Student: Which surface of the target, a DUF1617 family protein from Bacillaceae, does this nanobody cover? I have these two sequences.
Target: MIVKIENKYLEQAIDLLFHLSLKGKKSRHRTKLIRKMSERLQEVDEQRVELAKEHAKKDEDGEPVKIDGGKRFDIEDQEAFNHDLKELYEEQLVLDGGDNQGMLKTIRDVLLNCDKEFSGQEAAVYDYLCDQFEGGEA
Starting nanobody: QVQLQESGGGLVQPGGSLRLSCIASGRTFITYIMGWFRQVPGKERTFVSGIIWLLGTTYYVNSVKGRFTISRDRAKNTVYLQMNSLKPEDTAVYYCAAERFLSGEVYWGQGTQVTVSS

Computed backbone of the complex, before any changes:
């Protein structure tokens, strides 16, 4: 079973999964999935920072110019940065079988049998996750 | 949307200890990095310590390693900074911060003064 999740959905997917009321094996497997997604989210954020450095204005020493207390970079070409960022966010986390197979099957069943009501953006994220876990059948 | 309130600052002698608290309200923090920065008058805020809320992974600037410990209590939406073996150079206004992954949005508290002097 292979499940693919675009990086741009990781934050919302983690939030949705975290707030499901689950017990036992379902809860343990949900937690395992959330940790894997959180590790990927951290990696993607590090890559965003590196892209921001590449696109940042440079000072007299050739170092990236920082703003907002040093938390963000002063971007030279916002459209070029947004283009590269979009590409990064559309890349996918790939979760394959092996040690993950039991977790992936459990969460597929949780999602497809979920009776929680979702609306707006949360419903769109739920539909997306259902599609990705159904499309992962191999 | 996230509001942060620090407490626990004060005056302490060198070698003493303080515990800072930061209570968060508003949206959940499951995908945030929470942390502490400090600012000496006339200088920019500098990183002190951080914790990835969900994973519990901790980070420290070298000058505080072994002396400061960051932790969180998920039930209380609270981050703590235990500061031991305090030195005069630790004197600063300490700010709690919450940083959202990907967007880079940062939410700041009001700050709490820590003064280490004889």
């Amino acid at each position: 079973m292979i499940v693919k999740i675009e990086n741009k959905y990781l934050e919302q997917a983690i939030d949705l999964l975290f707030h499901l009321s689950l017990k036992g094996k379902k809860s343990r497997h949900r937690t395992k999935l959330i940790r894997k997604m959180s590790e990927r989210l951290q990696e993607v954020d590090e890559q965003r920072v590196e892209l921001a450095k590449e696109h940042a204005k440079k000072d007299e020493d050739g170092e990236p110019v920082k703003i907002d207390g040093g938390k963000r970079f002063d971007i030279e070409d916002q459209e070029a940065f947004n283009h590269d960022l979009k590409e990064l966010y559309e890349e996918q986390l790939v979760l394959d079988g092996g040690d993950n197979q039991g977790m992936l099957k459990t969460i597929r069943d949780v999602l497809l049998n979920c009776d929680k009501e979702f609306s707006g953006q949360e419903a769109a994220v739920y539909d997306y996750l259902c599609d990705q876990f159904e499309g992962g059948e191999a | 949307q996230v509001q942060l309130q620090e407490s626990g600052g004060g005056l302490v002698q060198p070698g003493g200890s303080l515990r800072l608290s930061c209570i968060a309200s508003g949206r959940t923090f499951i995908t945030y990095i929470m942390g502490w920065f400090r600012q000496v008058p006339g200088k920019e805020r500098t990183f002190v310590s951080g914790i990835i809320w969900l994973l519990g992974t901790t980070y420290y600037v070298n000058s505080v390693k072994g002396r400061f410990t960051i932790s969180r209590d998920r039930a209380k939406n609270t981050v703590y900074l235990q500061m031991n073996s305090l030195k005069p150079e630790d004197t600063a206004v300490y700010y709690c911060a919450a940083e959202r992954f990907l967007s880079g949005e940062v939410y700041w508290g009001q700050g709490t003064q820590v003064t280490v002097s004889s």

Tutor: Mostly helices: the stretch from Asn7 to His19, the one from Thr31 to Arg48, and Tyr89, with the loop from Asp68 to Lys71 at the edge. Greasy residues such as Ile14, Phe18, Ile34, Leu41 and Val44 sit among charged ones such as Glu11, Arg35, Glu39, Asp45 and Glu46. Residues are numbered sequentially along each chain. Structures and binding outcomes here are computed estimates taken from modelled interfaces, and nobody has measured them. The starting nanobody is our first reference.

Student: What does the mutant Thr31Tyr/Phe101Asn do, with one mutation in CDR1 and one in CDR3?

Tutor: It is expected to hurt badly, so the reference stays. In the reference, the binder's Thr31 hydrogen-bonds to the target's Glu11 and packs against Glu11, Ile14 and Leu41, while Phe101 packs on Leu41 and Asp45. The mutant has no reliable modelled placement, so its new contacts can't be read. Nor can the harm be assigned to either mutation yet.

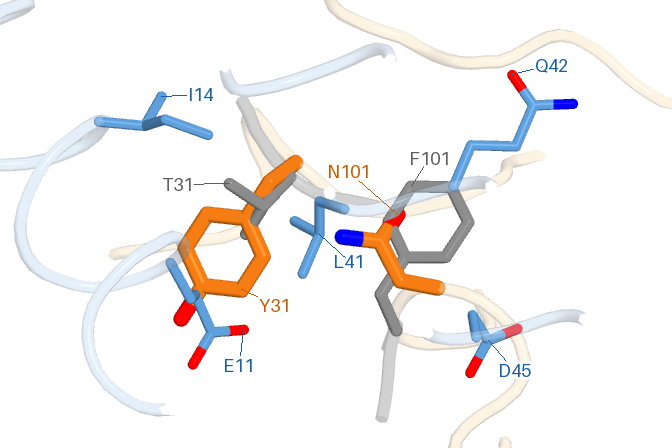
Close-up of Thr31Tyr/Phe101Asn laid onto the earlier design's pose, with old side chains gray, new ones orange, and target residues Glu11, Ile14, Leu41, Gln42 and Asp45 blue. In every panel, a dashed line is a polar contact in that particular model; the text counts only contacts that most of the models share.

Student: Next, Ile52Thr/Val106Leu, in CDR2 and CDR3?

Tutor: This pair is expected to help, and it becomes the new reference. Ile52 only packs on the target's Gln42, whereas Thr52 hydrogen-bonds to it. Val106 has no steady contact, but Leu106 packs on the target's Lys71. A plausible reason is that a polar side chain suits Gln42 and a longer one reaches Lys71, though the two effects aren't separated. Elsewhere, the binder's Arg27 gains a salt bridge with Asp15.

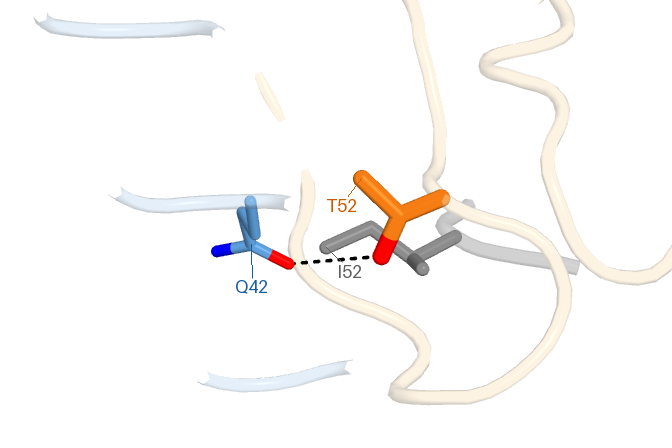
Close-up of Ile52Thr beside target residue Gln42.

Student: What about Thr31Tyr alone?

Tutor: On its own it is still expected to hurt badly, and the reference is unchanged. Thr31 makes the same contacts as before, with Glu11, Ile14 and Leu41 of the target, and the Tyr31 mutant again has no dependable modelled placement. Tyrosine also carries a hydroxyl, so size is the likelier problem: the ring may be too bulky here.

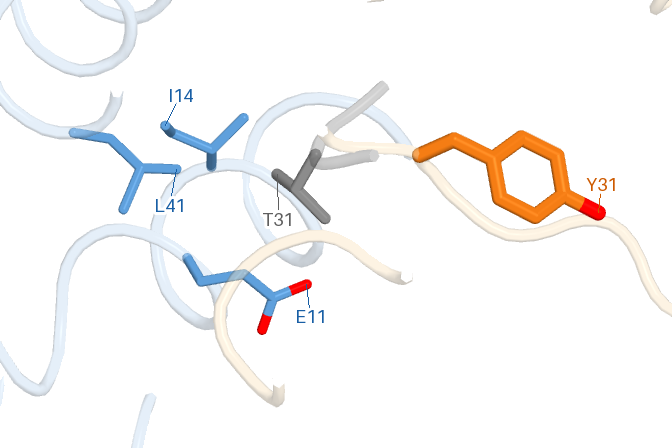
Close-up of Thr31Tyr laid onto the earlier design's pose, with target residues Glu11, Ile14 and Leu41.

Student: And Leu54Tyr, in CDR2?

Tutor: That mutation is expected to help, so Tyr54 is carried forward in the reference. Leu54 packs only on the target's Ile34; Tyr54 keeps that contact and adds Arg35 and Ser38. The larger aromatic side chain probably covers more of the helix. The binder's Thr28 loses its packing on His19, evidently a tolerable price in the prediction.

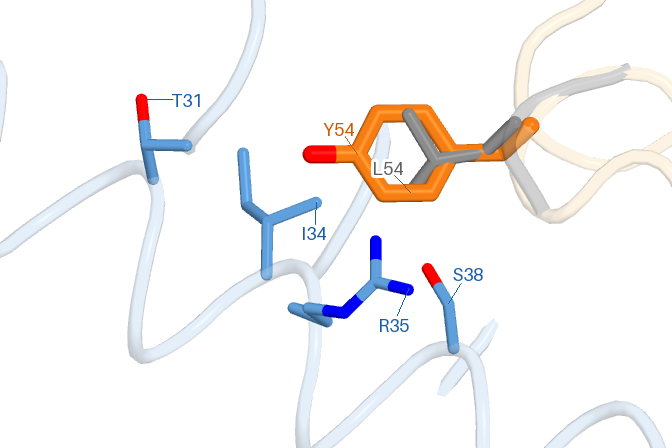
Close-up of Leu54Tyr with target residues Thr31, Ile34, Arg35 and Ser38.

Student: Does its neighbour tolerate Leu55Asn?

Tutor: No, a large loss is predicted: the mutation is expected to hurt badly, and Leu55 stays. That leucine packs on the target's Ser38 and Glu39. With Asn55, the model no longer settles on a trustworthy arrangement. Asparagine is shorter and polar, so it probably can't replace the leucine's greasy packing.

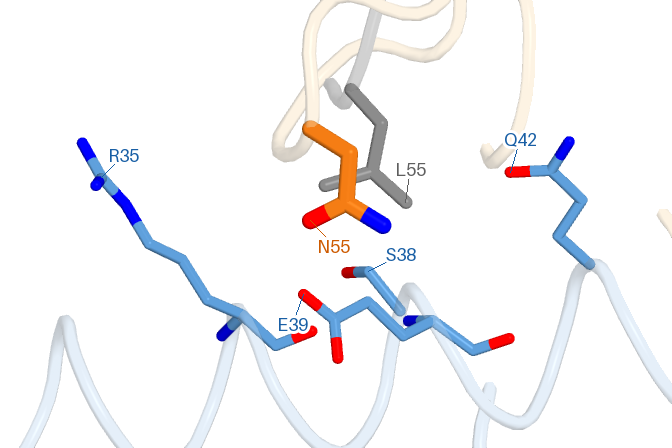
Close-up of Leu55Asn with target residues Arg35, Ser38, Glu39 and Gln42.

Student: Tyr54Trp/Phe101Asn?

Tutor: Together they are expected to hurt badly, and the reference holds. Tyr54 packs on the target's Ile34, Arg35 and Ser38; Trp54 keeps Ile34 but exchanges the other two for Phe18 and Thr31. Asn101 still packs on Leu41 and Asp45, as Phe101 does, and its backbone gains a hydrogen bond to Glu11. Elsewhere, the binder's Thr52 loses its contacts with Gln42, and Tyr59 its hydrogen bond to Glu46. Those losses may matter, but neither mutation can be blamed alone.

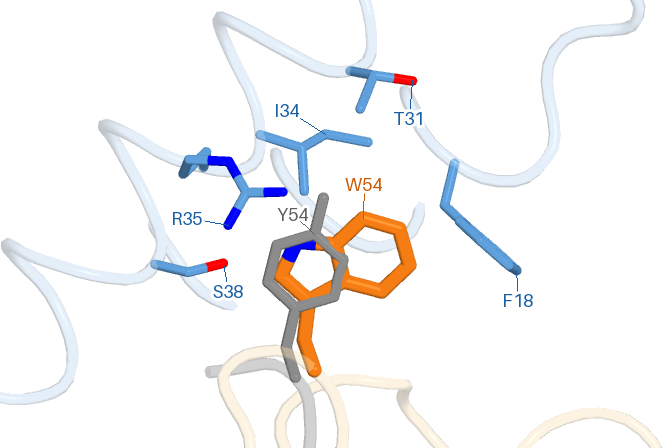
Close-up of Tyr54Trp with target residues Phe18, Thr31, Ile34, Arg35 and Ser38.

Student: Leu55Gln/Tyr59Phe, both in CDR2?

Tutor: Again the mutant is expected to hurt badly, so neither mutation is kept. Leu55 packs on the target's Ser38 and Glu39, and Tyr59 hydrogen-bonds to Glu46. The mutant's modelled interface is too uncertain to show what replaces them. Phenylalanine lacks tyrosine's hydroxyl, and glutamine puts a polar group where leucine packs; either change could contribute.

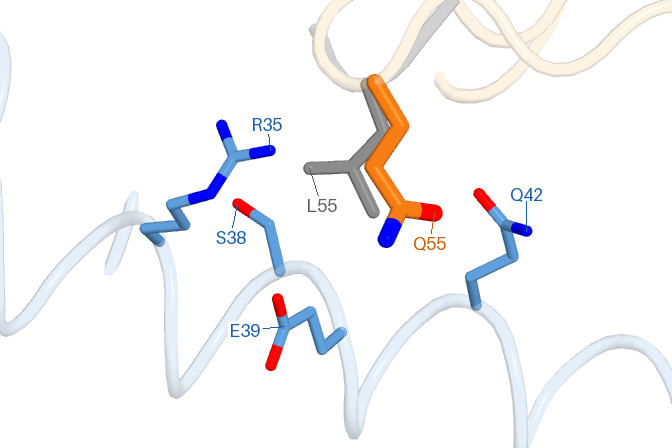
Close-up of Leu55Gln laid onto the earlier design's pose, with target residues Arg35, Ser38, Glu39 and Gln42.

Student: Then Thr31Asn/Leu106Pro?

Tutor: This mutant is expected to hurt badly too, leaving the reference as it was. Thr31 bonds to the target's Glu11 and packs on Glu11, Ile14 and Leu41; Leu106 packs on Lys71. No new contact can be trusted in the mutant. Proline restricts the backbone, which might disturb CDR3, but the change at position 31 could be equally responsible.

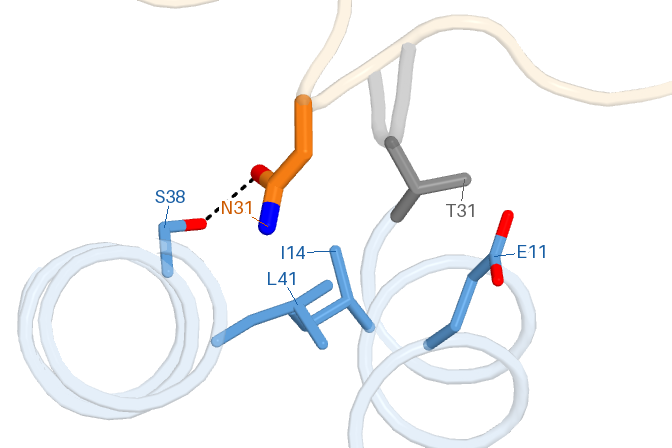
Close-up of Thr31Asn with target residues Glu11, Ile14, Ser38 and Leu41.

Student: Tyr54Glu/Arg100Ser, in CDR2 and CDR3?

Tutor: It is expected to hurt badly, and both original residues remain. Tyr54 packs on the target's Ile34, Arg35 and Ser38, while Arg100 packs on Glu11 and forms a salt bridge with it. The mutant gives no clear replacement contacts. Serine has no charge to pair with Glu11, and glutamate has no aromatic ring, so both changes plausibly cost something.

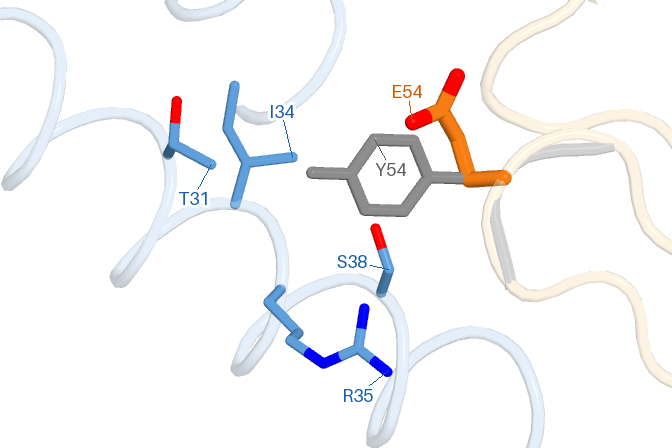
Close-up of Tyr54Glu laid onto the earlier design's pose, with target residues Thr31, Ile34, Arg35 and Ser38.

Student: How about Thr52Asn/Phe101Leu?

Tutor: The pair is expected to help, and both mutations enter the reference. Asn52 keeps the hydrogen bond to the target's Gln42, though not Thr52's packing. Leu101 packs on Leu41 and Asp45, just as Phe101 does. The gains lie elsewhere: the binder's Leu55 and Thr57 now pack on Gln42, and Thr28 on His19. The direct contacts don't show which mutation deserves the credit.

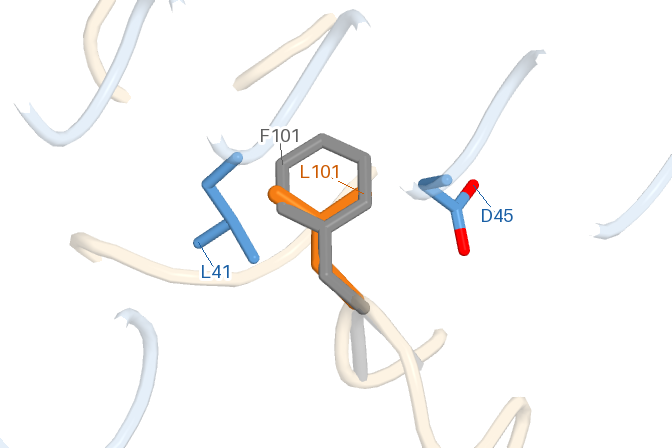
Close-up of Phe101Leu with target residues Leu41 and Asp45.

Student: Thr57Asn/Tyr59His, back in CDR2?

Tutor: That combination is expected to hurt, so the reference is unchanged. Thr57 both hydrogen-bonds to and packs on the target's Gln42; Asn57 keeps only the hydrogen bond. Tyr59 hydrogen-bonds to Gln42 and Glu46, and His59 has no steady contact with the target. The smaller histidine may not replace tyrosine's reach, though the mutations were not separated.

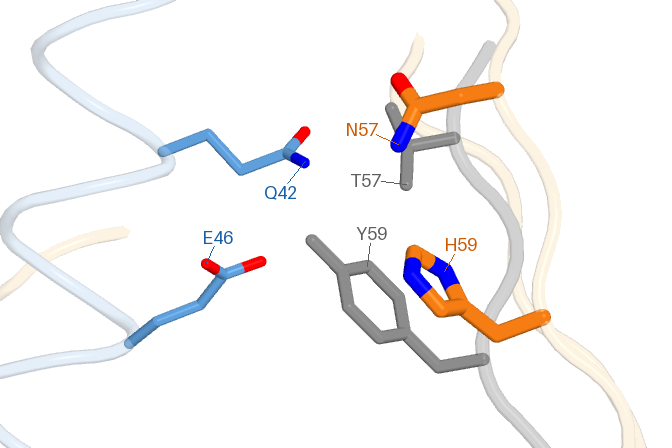
Close-up of Thr57Asn/Tyr59His with target residues Gln42 and Glu46.

Student: What of Thr28Val/Leu101Ile?

Tutor: Here too the mutant is expected to hurt, and it is set aside. Thr28 packs on the target's Phe18 and His19 and hydrogen-bonds to His19; Val28, which lacks a hydroxyl, has no steady contact. Ile101 still packs on Leu41 and Asp45, as Leu101 does, and adds a backbone hydrogen bond to Glu11. Losing the Thr28 contacts is a reasonable suspect, but not a proven one.

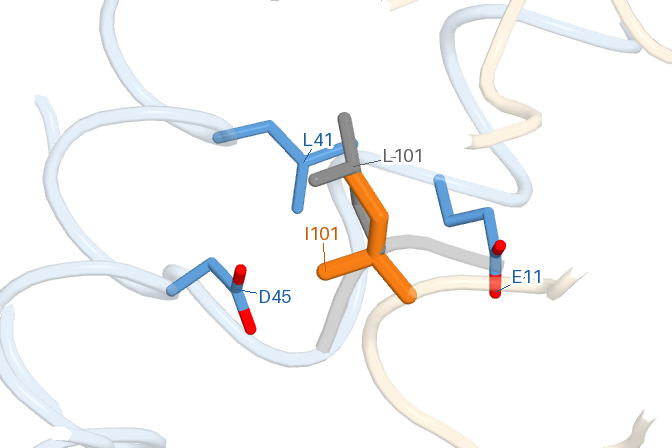
Close-up of Leu101Ile with target residues Glu11, Leu41 and Asp45.

Student: And Leu101Trp by itself?

Tutor: Alone, it is expected to hurt, so Leu101 stays. Locally that looks odd: Trp101 keeps the target's Leu41 and Asp45, adds Gln42, and gains a backbone hydrogen bond to Glu11. Elsewhere, though, the binder's Thr28 loses His19, and Thr31 swaps its hydrogen bond from Glu11 to Asp15. The bulky ring may shift its surroundings, but the contacts don't settle it.

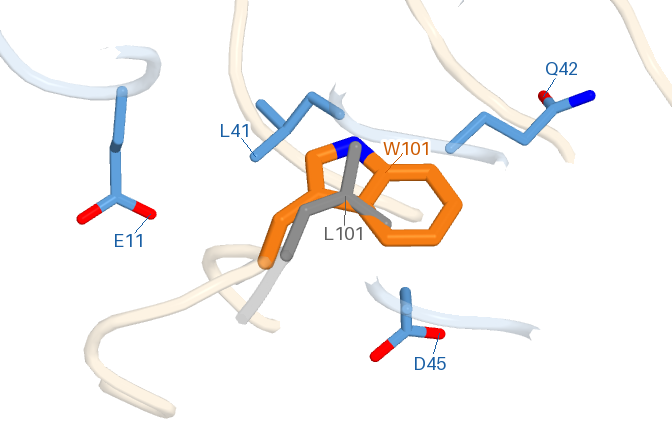
Close-up of Leu101Trp with target residues Glu11, Leu41, Gln42 and Asp45.

Student: Leu55Trp/Leu101Ile?

Tutor: The two together are expected to hurt badly, and the reference survives. Leu55 packs on the target's Arg35, Ser38, Glu39 and Gln42; Trp55 loses Arg35 but gains a hydrogen bond to Gln42. Ile101 keeps Leu101's packing on Leu41 and Asp45. Meanwhile the binder's Thr31 loses its hydrogen bond to Glu11, and Asn52 its bond to Gln42. Trp55 may be too large, yet the pair hides each mutation's share.

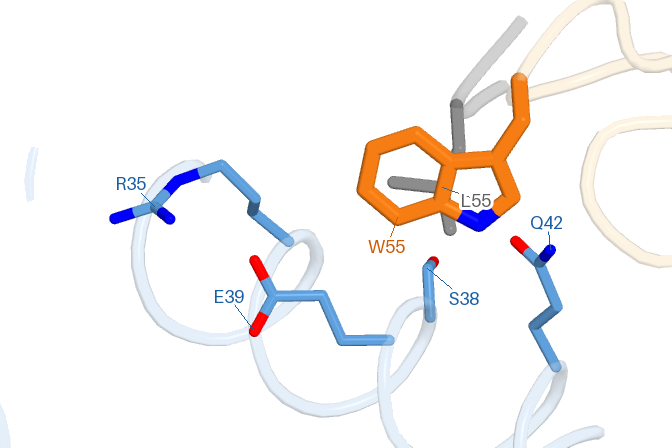
Close-up of Leu55Trp with target residues Arg35, Ser38, Glu39 and Gln42.

Student: Thr31Met/Leu101His?

Tutor: A severe penalty is predicted; the mutant is expected to hurt badly and is not adopted. Thr31's contacts with the target's Glu11, Ile14 and Leu41 vanish, leaving Met31 with only a faint touch on Gln42. His101 keeps Leu101's packing on Leu41 and Asp45, and adds Gln42 along with hydrogen bonds to Gln42 and Asp45. Methionine can't supply threonine's hydroxyl, a likely part of the cost.

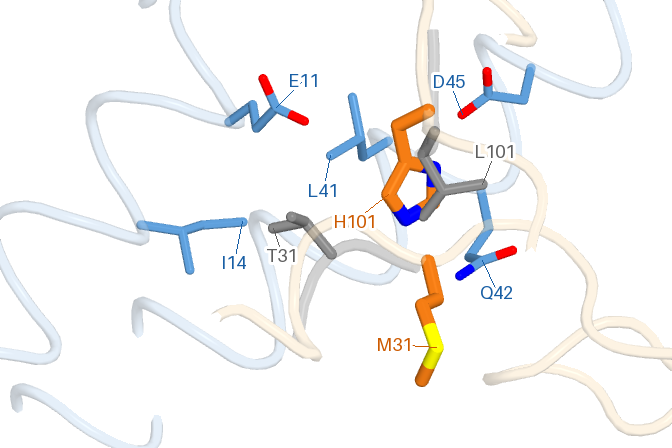
Close-up of Thr31Met/Leu101His with target residues Glu11, Ile14, Leu41, Gln42 and Asp45.

Student: Leu55Phe/Leu106Gly?

Tutor: This one is expected to hurt badly, and the reference keeps both leucines. Phe55 packs on the target's Ser38 and Glu39 but loses Leu55's contacts with Arg35 and Gln42. Gly106, having no side chain, loses Leu106's packing on Lys71. Both losses fit the result, without showing which weighs more.

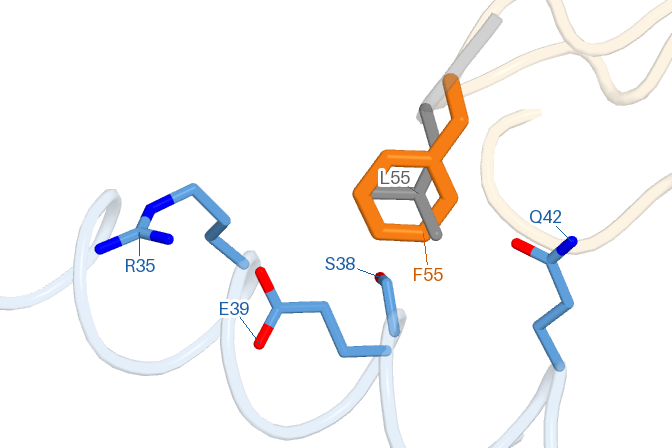
Close-up of Leu55Phe with target residues Arg35, Ser38, Glu39 and Gln42.

Student: So which design is best overall?

Tutor: The current reference, which carries Ile52Asn, Leu54Tyr, Phe101Leu and Val106Leu relative to the start. It is predicted to be far better than the starting nanobody.
Final nanobody: QVQLQESGGGLVQPGGSLRLSCIASGRTFITYIMGWFRQVPGKERTFVSGINWYLGTTYYVNSVKGRFTISRDRAKNTVYLQMNSLKPEDTAVYYCAAERLLSGELYWGQGTQVTVSS

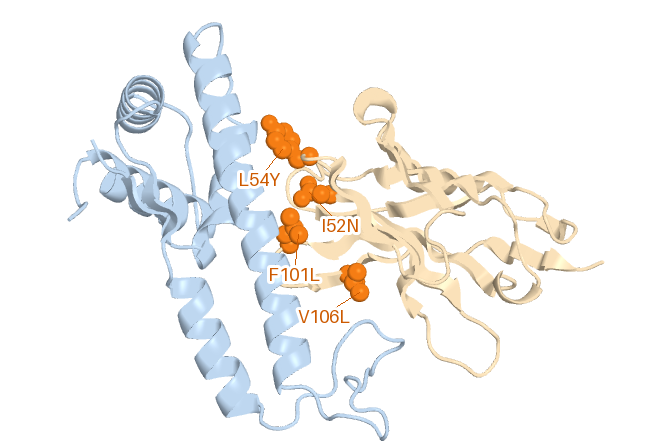
The whole final complex, with the target pale blue, the binder pale orange, and the side chains that differ from the start as orange spheres.

Student: What does this target want from a binder?

Tutor: The predictions favor a small, hydroxyl-bearing threonine at binder position 31, facing Glu11, Ile14 and Leu41. Tyrosine fails there even alone; asparagine and methionine fail only in combinations. At 55 they favor leucine against the helix around Ser38 and Glu39. Asparagine alone is costly, and glutamine, tryptophan and phenylalanine appear only in losing pairs.

Position 54 favors tyrosine over leucine, across Ile34, Arg35 and Ser38; tryptophan and glutamate are doubtful. Near Gln42, a polar residue at 52 looks suitable, as do Thr57 and Tyr59, whose replacements were tested only in pairs. At 101, leucine is the safest choice beside Leu41 and Asp45: tryptophan alone hurts, even with added contacts. Leu106 on Lys71 and Arg100 paired with Glu11 also look worth keeping, with less certainty. Leu102 packs on Lys8, Leu41, Val44 and Tyr89, but was never varied.

Overall, avoid bulk at 31, polarity at 55, and judging a mutation by its own contacts alone.